How do you grip a surface that offers so few large hydrophobic side chains? This site on a PTS EIIB type-1 domain-containing protein mixes glycines, alanines and a few bulkier nonpolar residues with acidic groups, spread over helices and loops. A binder has to cover the nonpolar parts while leaving each carboxylate either water or a hydrogen-bond partner.

Here is the target: MASKAEKIVAGLGGLDNIEEVEGCITRLRTEVHDASLVDEAALKAAGAHGVVKMGTAIQVVIGTDADPIAAEIEDMM

The starting binder is a nanobody: QVQLVESGGGMVQPGGSLRLSCAASGFLFSLWSMSWVRRAPGKGPEWVSTIYVFFGRTDYADSVKGRFTISRDNAKNTLYLQMNSLKPEDTALYYCAKRERTGGELSYYWGQGTQVTVSS

Residues are numbered sequentially along each chain, with no antibody numbering scheme. All structures and binding effects here are computed, so they are plausible guesses rather than measurements.

At the start, the nanobody's CDR1 lays L28 against the target's M76, L31 against its E6, V9 and L15, and W32 and S33 against its D16. CDR2 covers target A10, G13, G14, S36, L37 and D39, while CDR3 reaches target D16 and E19. Each mutant is made from, and compared with, the best design so far, called the baseline.

Y52N, in CDR2, leaves predicted binding about the same. Asparagine touches target L37 just as tyrosine does, suggesting that this contact needs no ring. Elsewhere, binder F54 trades target L37 for A42, and binder R99 and L106 come to rest on target D16 and H33, respectively. The baseline keeps Y52.

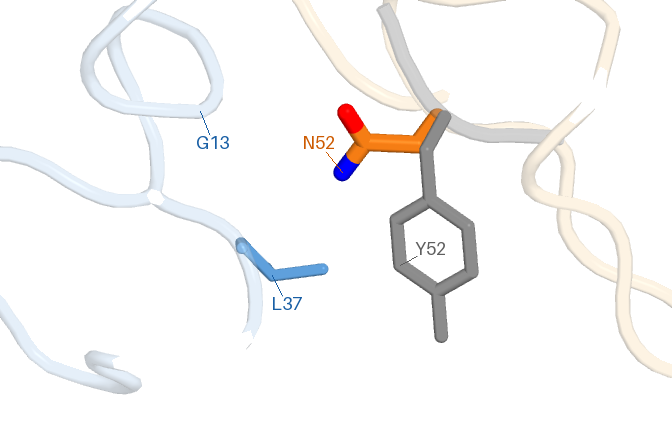
Y52N near target G13 and L37, with the old side chain in gray, the new one in orange and target residues in blue. These views use one predicted model apiece and draw its polar contacts as dashes; some don't hold up in repeat predictions, and the text doesn't count them.

Together, F55L and R57G in CDR2 are predicted to impair binding. In the baseline, F55 leans on target D39, while R57 lies against target L37 and hydrogen-bonds to the backbone of target S36. The mutant cannot be placed reliably. Losing arginine's reach is a plausible cause, though either substitution could be responsible.

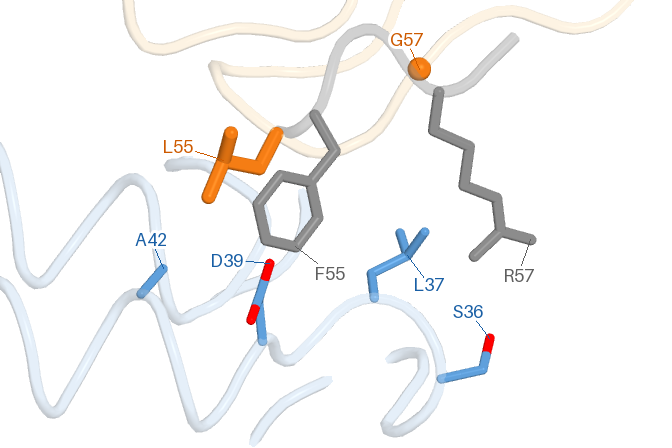
F55L and R57G beside target S36, L37, D39 and A42.

The CDR3 substitution R101Y is predicted to improve binding. Arginine rests against target E19 without forming a salt bridge, whereas tyrosine meets target H33. A flat aromatic ring may get more from the histidine than a flexible chain gets from the glutamate. This mutant becomes the baseline.

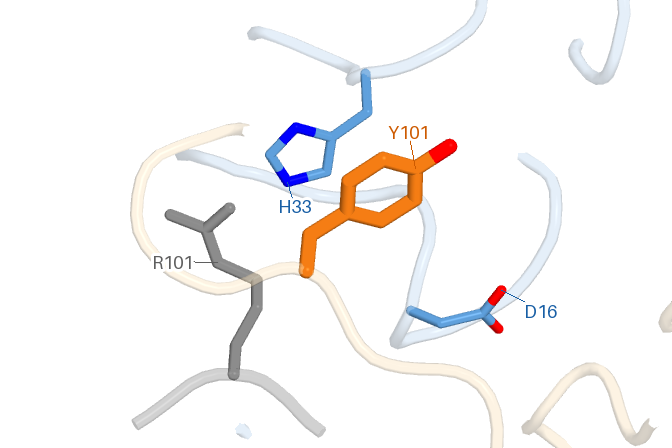
R101Y near target D16 and H33, with the old binder laid onto the new pose.

Combining L28M in CDR1 with F54L in CDR2 improves predicted binding. Methionine keeps the contacts that leucine has in the baseline, with target L15 and M76. At binder position 54, leucine holds on to target D39 but exchanges G13 and L37 for A10, G11 and A42. The smaller side chain may settle more closely against these small helix residues, although the gain cannot be assigned to either substitution alone. Both are carried forward.

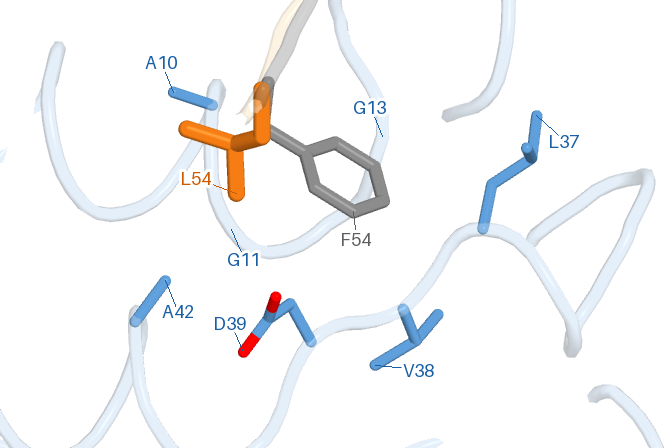
F54L among target A10, G11, G13, L37, D39 and A42.

Y52L with Y101K is predicted to impair binding severely. Leucine still touches target L37. Lysine keeps the tyrosine's contact with target D16 and adds hydrogen bonds to the backbone of target L15 and I18, but leaves target H33. Those bonds may not repay the cost of stripping water from a charged amine, and Y52L could contribute as well.

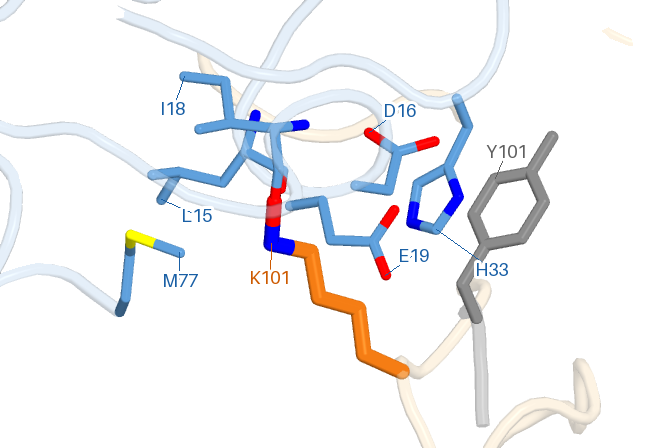
Y101K near target L15, D16, I18 and H33.

For V53L plus Y101Q, predicted binding is greatly impaired. The baseline's V53 fits against target A10, G13 and G14, and its Y101 against target D16 and H33. The mutant has no dependable pose to compare. Leucine may be too long for such a close approach to the target backbone, or glutamine may be a poor replacement for the ring.

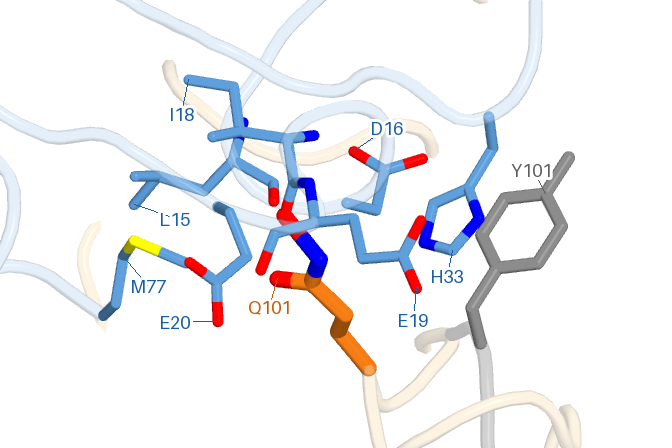
Y101Q with target L15, D16, I18, E19 and H33.

Placing two lysines in CDR1, M28K and S33K, is expected to impair binding sharply. They replace a methionine lying on target L15 and M76 and a serine hydrogen-bonded to target D16. Lysine might seem a natural partner for aspartate, but no convincing bound arrangement emerges. Crowding at the serine's position and charge against a nonpolar patch are both possible reasons.

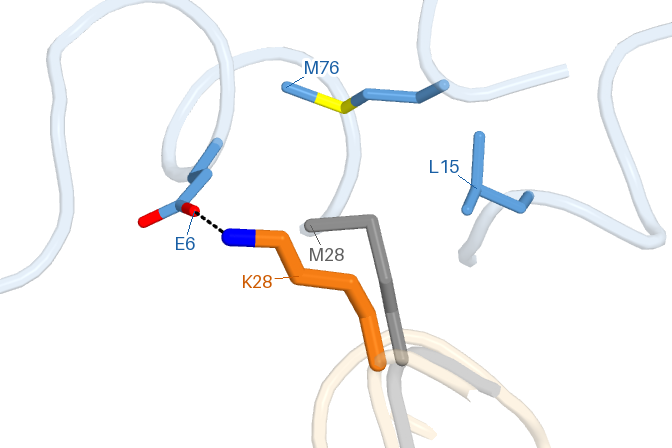
M28K beside target E6, L15 and M76.

F55N, in CDR2, is predicted to improve binding. In this baseline the phenylalanine has no consistent contact with the target, whereas asparagine hydrogen-bonds to target D39. Its amide can donate to a carboxylate, so an idle hydrophobic group apparently becomes a useful polar one. N55 joins the baseline.

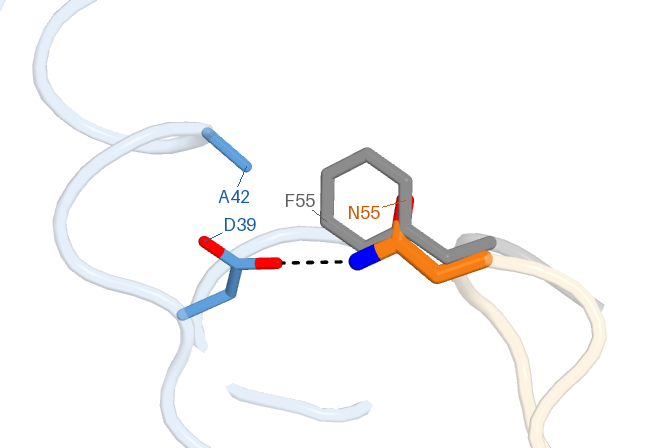
F55N next to target D39 and A42.

With S33H, predicted binding is badly impaired. The binder's serine makes two hydrogen bonds to target D16, one through its backbone. Histidine loses both, instead pressing against target D16 and L37 and bonding to the backbone of target G13. Binder L31 also loses target E6, and binder V53 loses target G13. The bulky ring seems to push its neighbors out of position, so one new bond comes at the price of several established contacts.

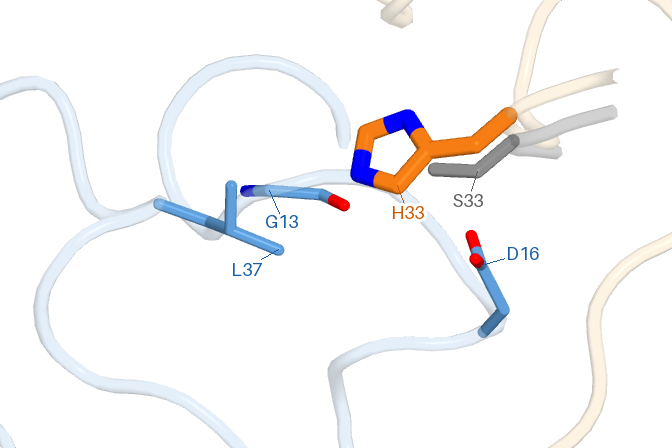
S33H among target G13, D16 and L37.

L31H, in CDR1, is predicted to impair binding heavily. Leucine nestles among target E6, V9 and L15, and its backbone hydrogen-bonds to that of L15. With histidine, the binder's placement becomes uncertain. A flat, polar ring probably suits this largely aliphatic spot less well than a branched hydrocarbon does.

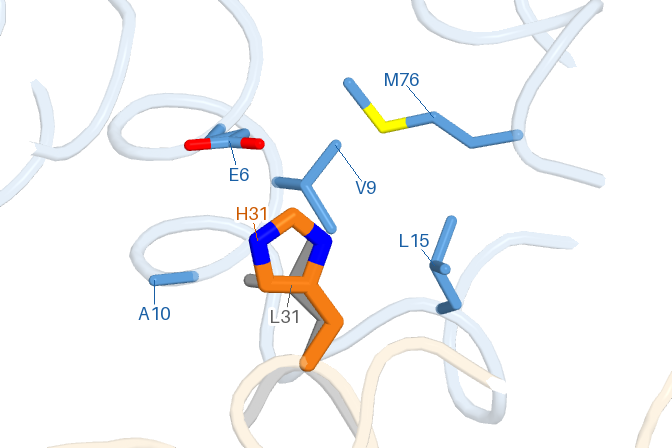
L31H near target E6, V9, A10 and L15, with the mutant laid onto the earlier design's pose.

The CDR2 substitution V53P impairs predicted binding. Proline touches the same target residues as valine, namely A10, G13 and G14, so the contacts do not explain the loss. Proline does restrict the backbone and remove an amide hydrogen, which might disturb the loop.

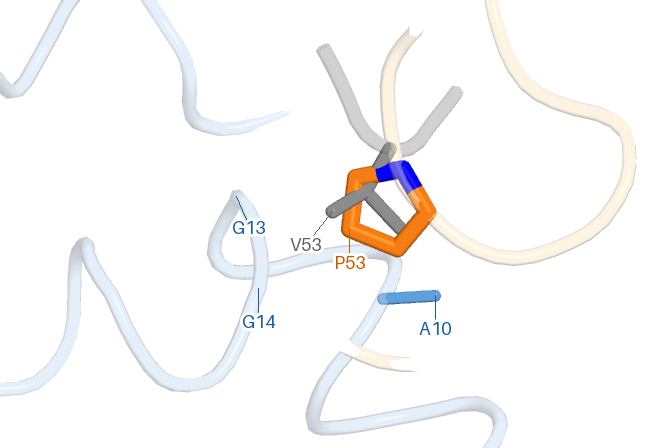
V53P against target A10, G13 and G14.

Pairing W32N with Y101A is predicted to impair binding by a wide margin. Tryptophan covers target L15 and D16, which asparagine only grazes. Alanine touches target D16 in place of the tyrosine's partner, target H33. Binder L31 picks up target A10, but that seems small compensation for two large rings, whose separate shares are unknown.

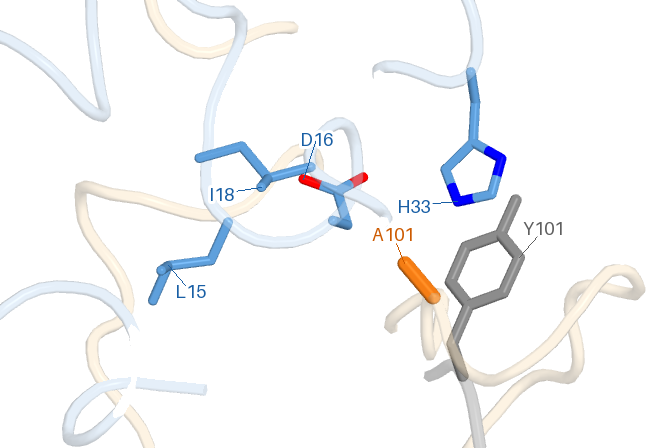
Y101A near target L15, D16, I18 and H33.

M28Y makes little difference to predicted binding. Tyrosine lies on target L15 and M76 as methionine does, so this patch appears to accept a ring as readily as a flexible chain. M28 stays in the baseline.

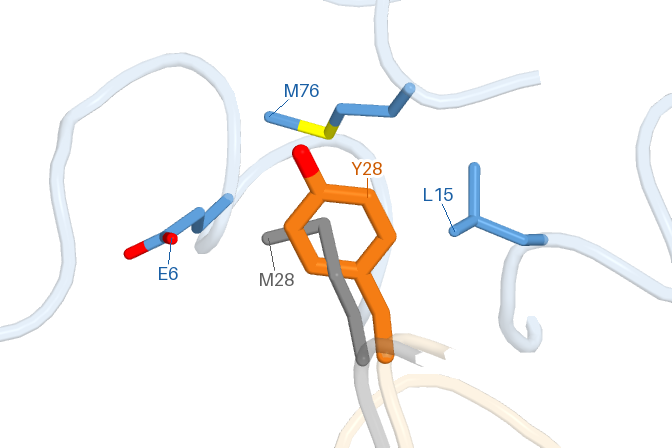
M28Y alongside target E6, L15 and M76.

L54I and Y101F together are expected to impair binding. Leucine contacts target A10 and D39 in this baseline, while isoleucine, which branches closer to the backbone, touches only target L37. Phenylalanine keeps target H33 and adds D16, and binder M28 slips off target L15. The altered branching may be the problem, but the missing tyrosine hydroxyl cannot be ruled out.

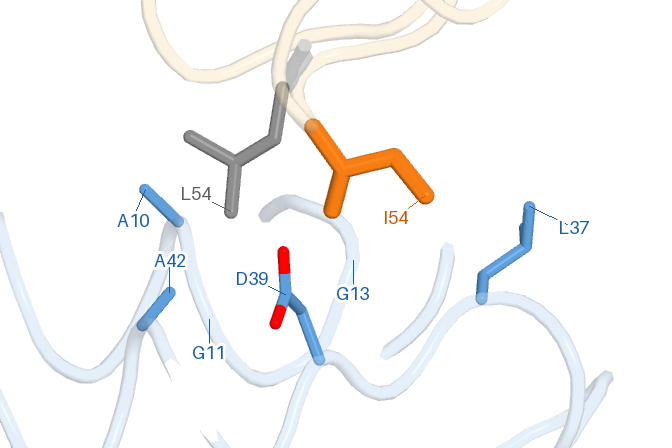
L54I among target A10, G11, L37, D39 and A42.

Predicted binding holds roughly steady with M28W. Tryptophan retains target L15 and M76 and extends to target E6. The extra surface brings no evident benefit, which suggests room to spare here, and the baseline is unchanged.

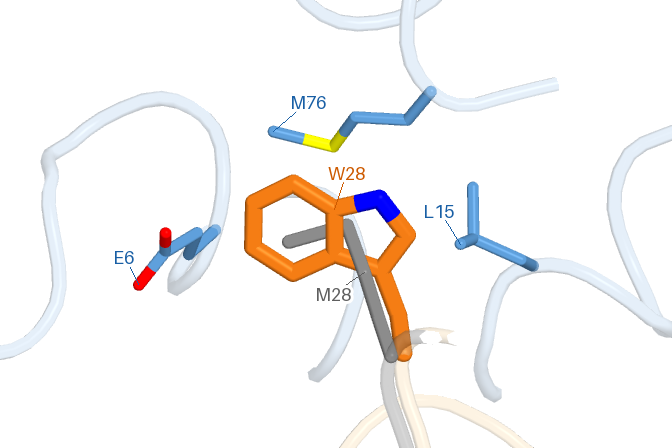
M28W beside target E6, L15 and M76.

N55R is predicted to be about neutral for binding. The asparagine's hydrogen bond to target D39 becomes a salt bridge. The added attraction may be offset by the cost of desolvating and ordering a long, charged side chain. The baseline keeps N55.

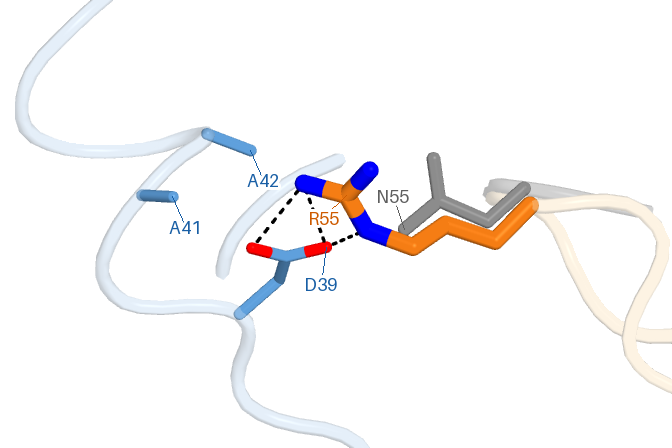
N55R near target D39, A41 and A42.

L31V is predicted to impair binding drastically. Valine preserves the contacts with target V9 and L15, including the backbone hydrogen bond, but no longer reaches target E6. Binder M28 also loses target L15, and binder V53 loses target G13. Removing a single carbon seems to change how both CDR1 and CDR2 sit.

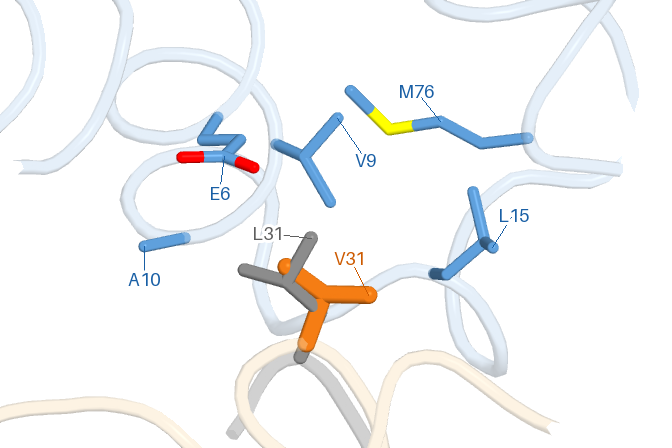
L31V with target E6, V9, A10 and L15.

The best design overall carries L28M, F54L, F55N and R101Y. It is predicted to bind far better than the start, with moderate confidence in the modelled interface.

Its sequence is: QVQLVESGGGMVQPGGSLRLSCAASGFMFSLWSMSWVRRAPGKGPEWVSTIYVLNGRTDYADSVKGRFTISRDNAKNTLYLQMNSLKPEDTALYYCAKREYTGGELSYYWGQGTQVTVSS

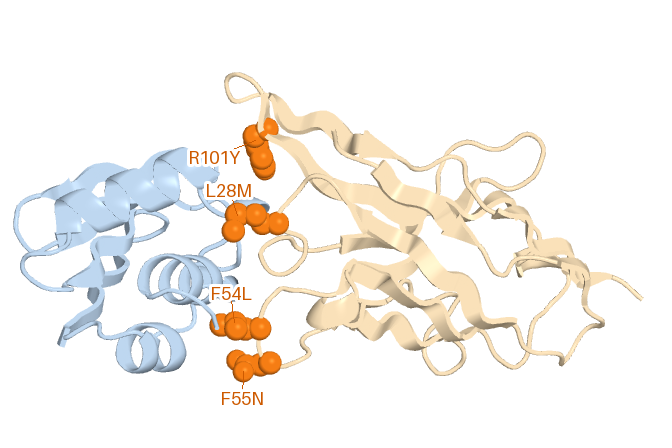
The final complex, with the target in pale blue, the binder in pale orange and the side chains changed by L28M, F54L, F55N and R101Y as orange spheres.

For this target, the predictions favor a closely fitted CDR1: leucine at position 31 against target E6, V9 and L15, a small serine at 33 bonding to target D16, and probably a broad tryptophan between them. Binder position 28 is more forgiving, with methionine, tyrosine and tryptophan all covering target L15 and M76 to similar effect.

In CDR2, they favor valine at 53 against the target's glycine loop and a hydrogen-bond donor at 55, either asparagine or arginine, for target D39. Binder position 52 accepts tyrosine or asparagine. Leucine at 54 and arginine at 57 also look useful, though that evidence comes from paired substitutions. In CDR3, the preferred residue at 101 is tyrosine, facing target H33.

The predictions argue against shortening the binder's L31 or making it polar, enlarging its S33, and putting proline at 53. Every mutant that replaces Y101 also fares worse, though always alongside a second substitution. Positive charge looks like no shortcut, despite the acidic residues at this site: none of the mutants that add it improves predicted binding.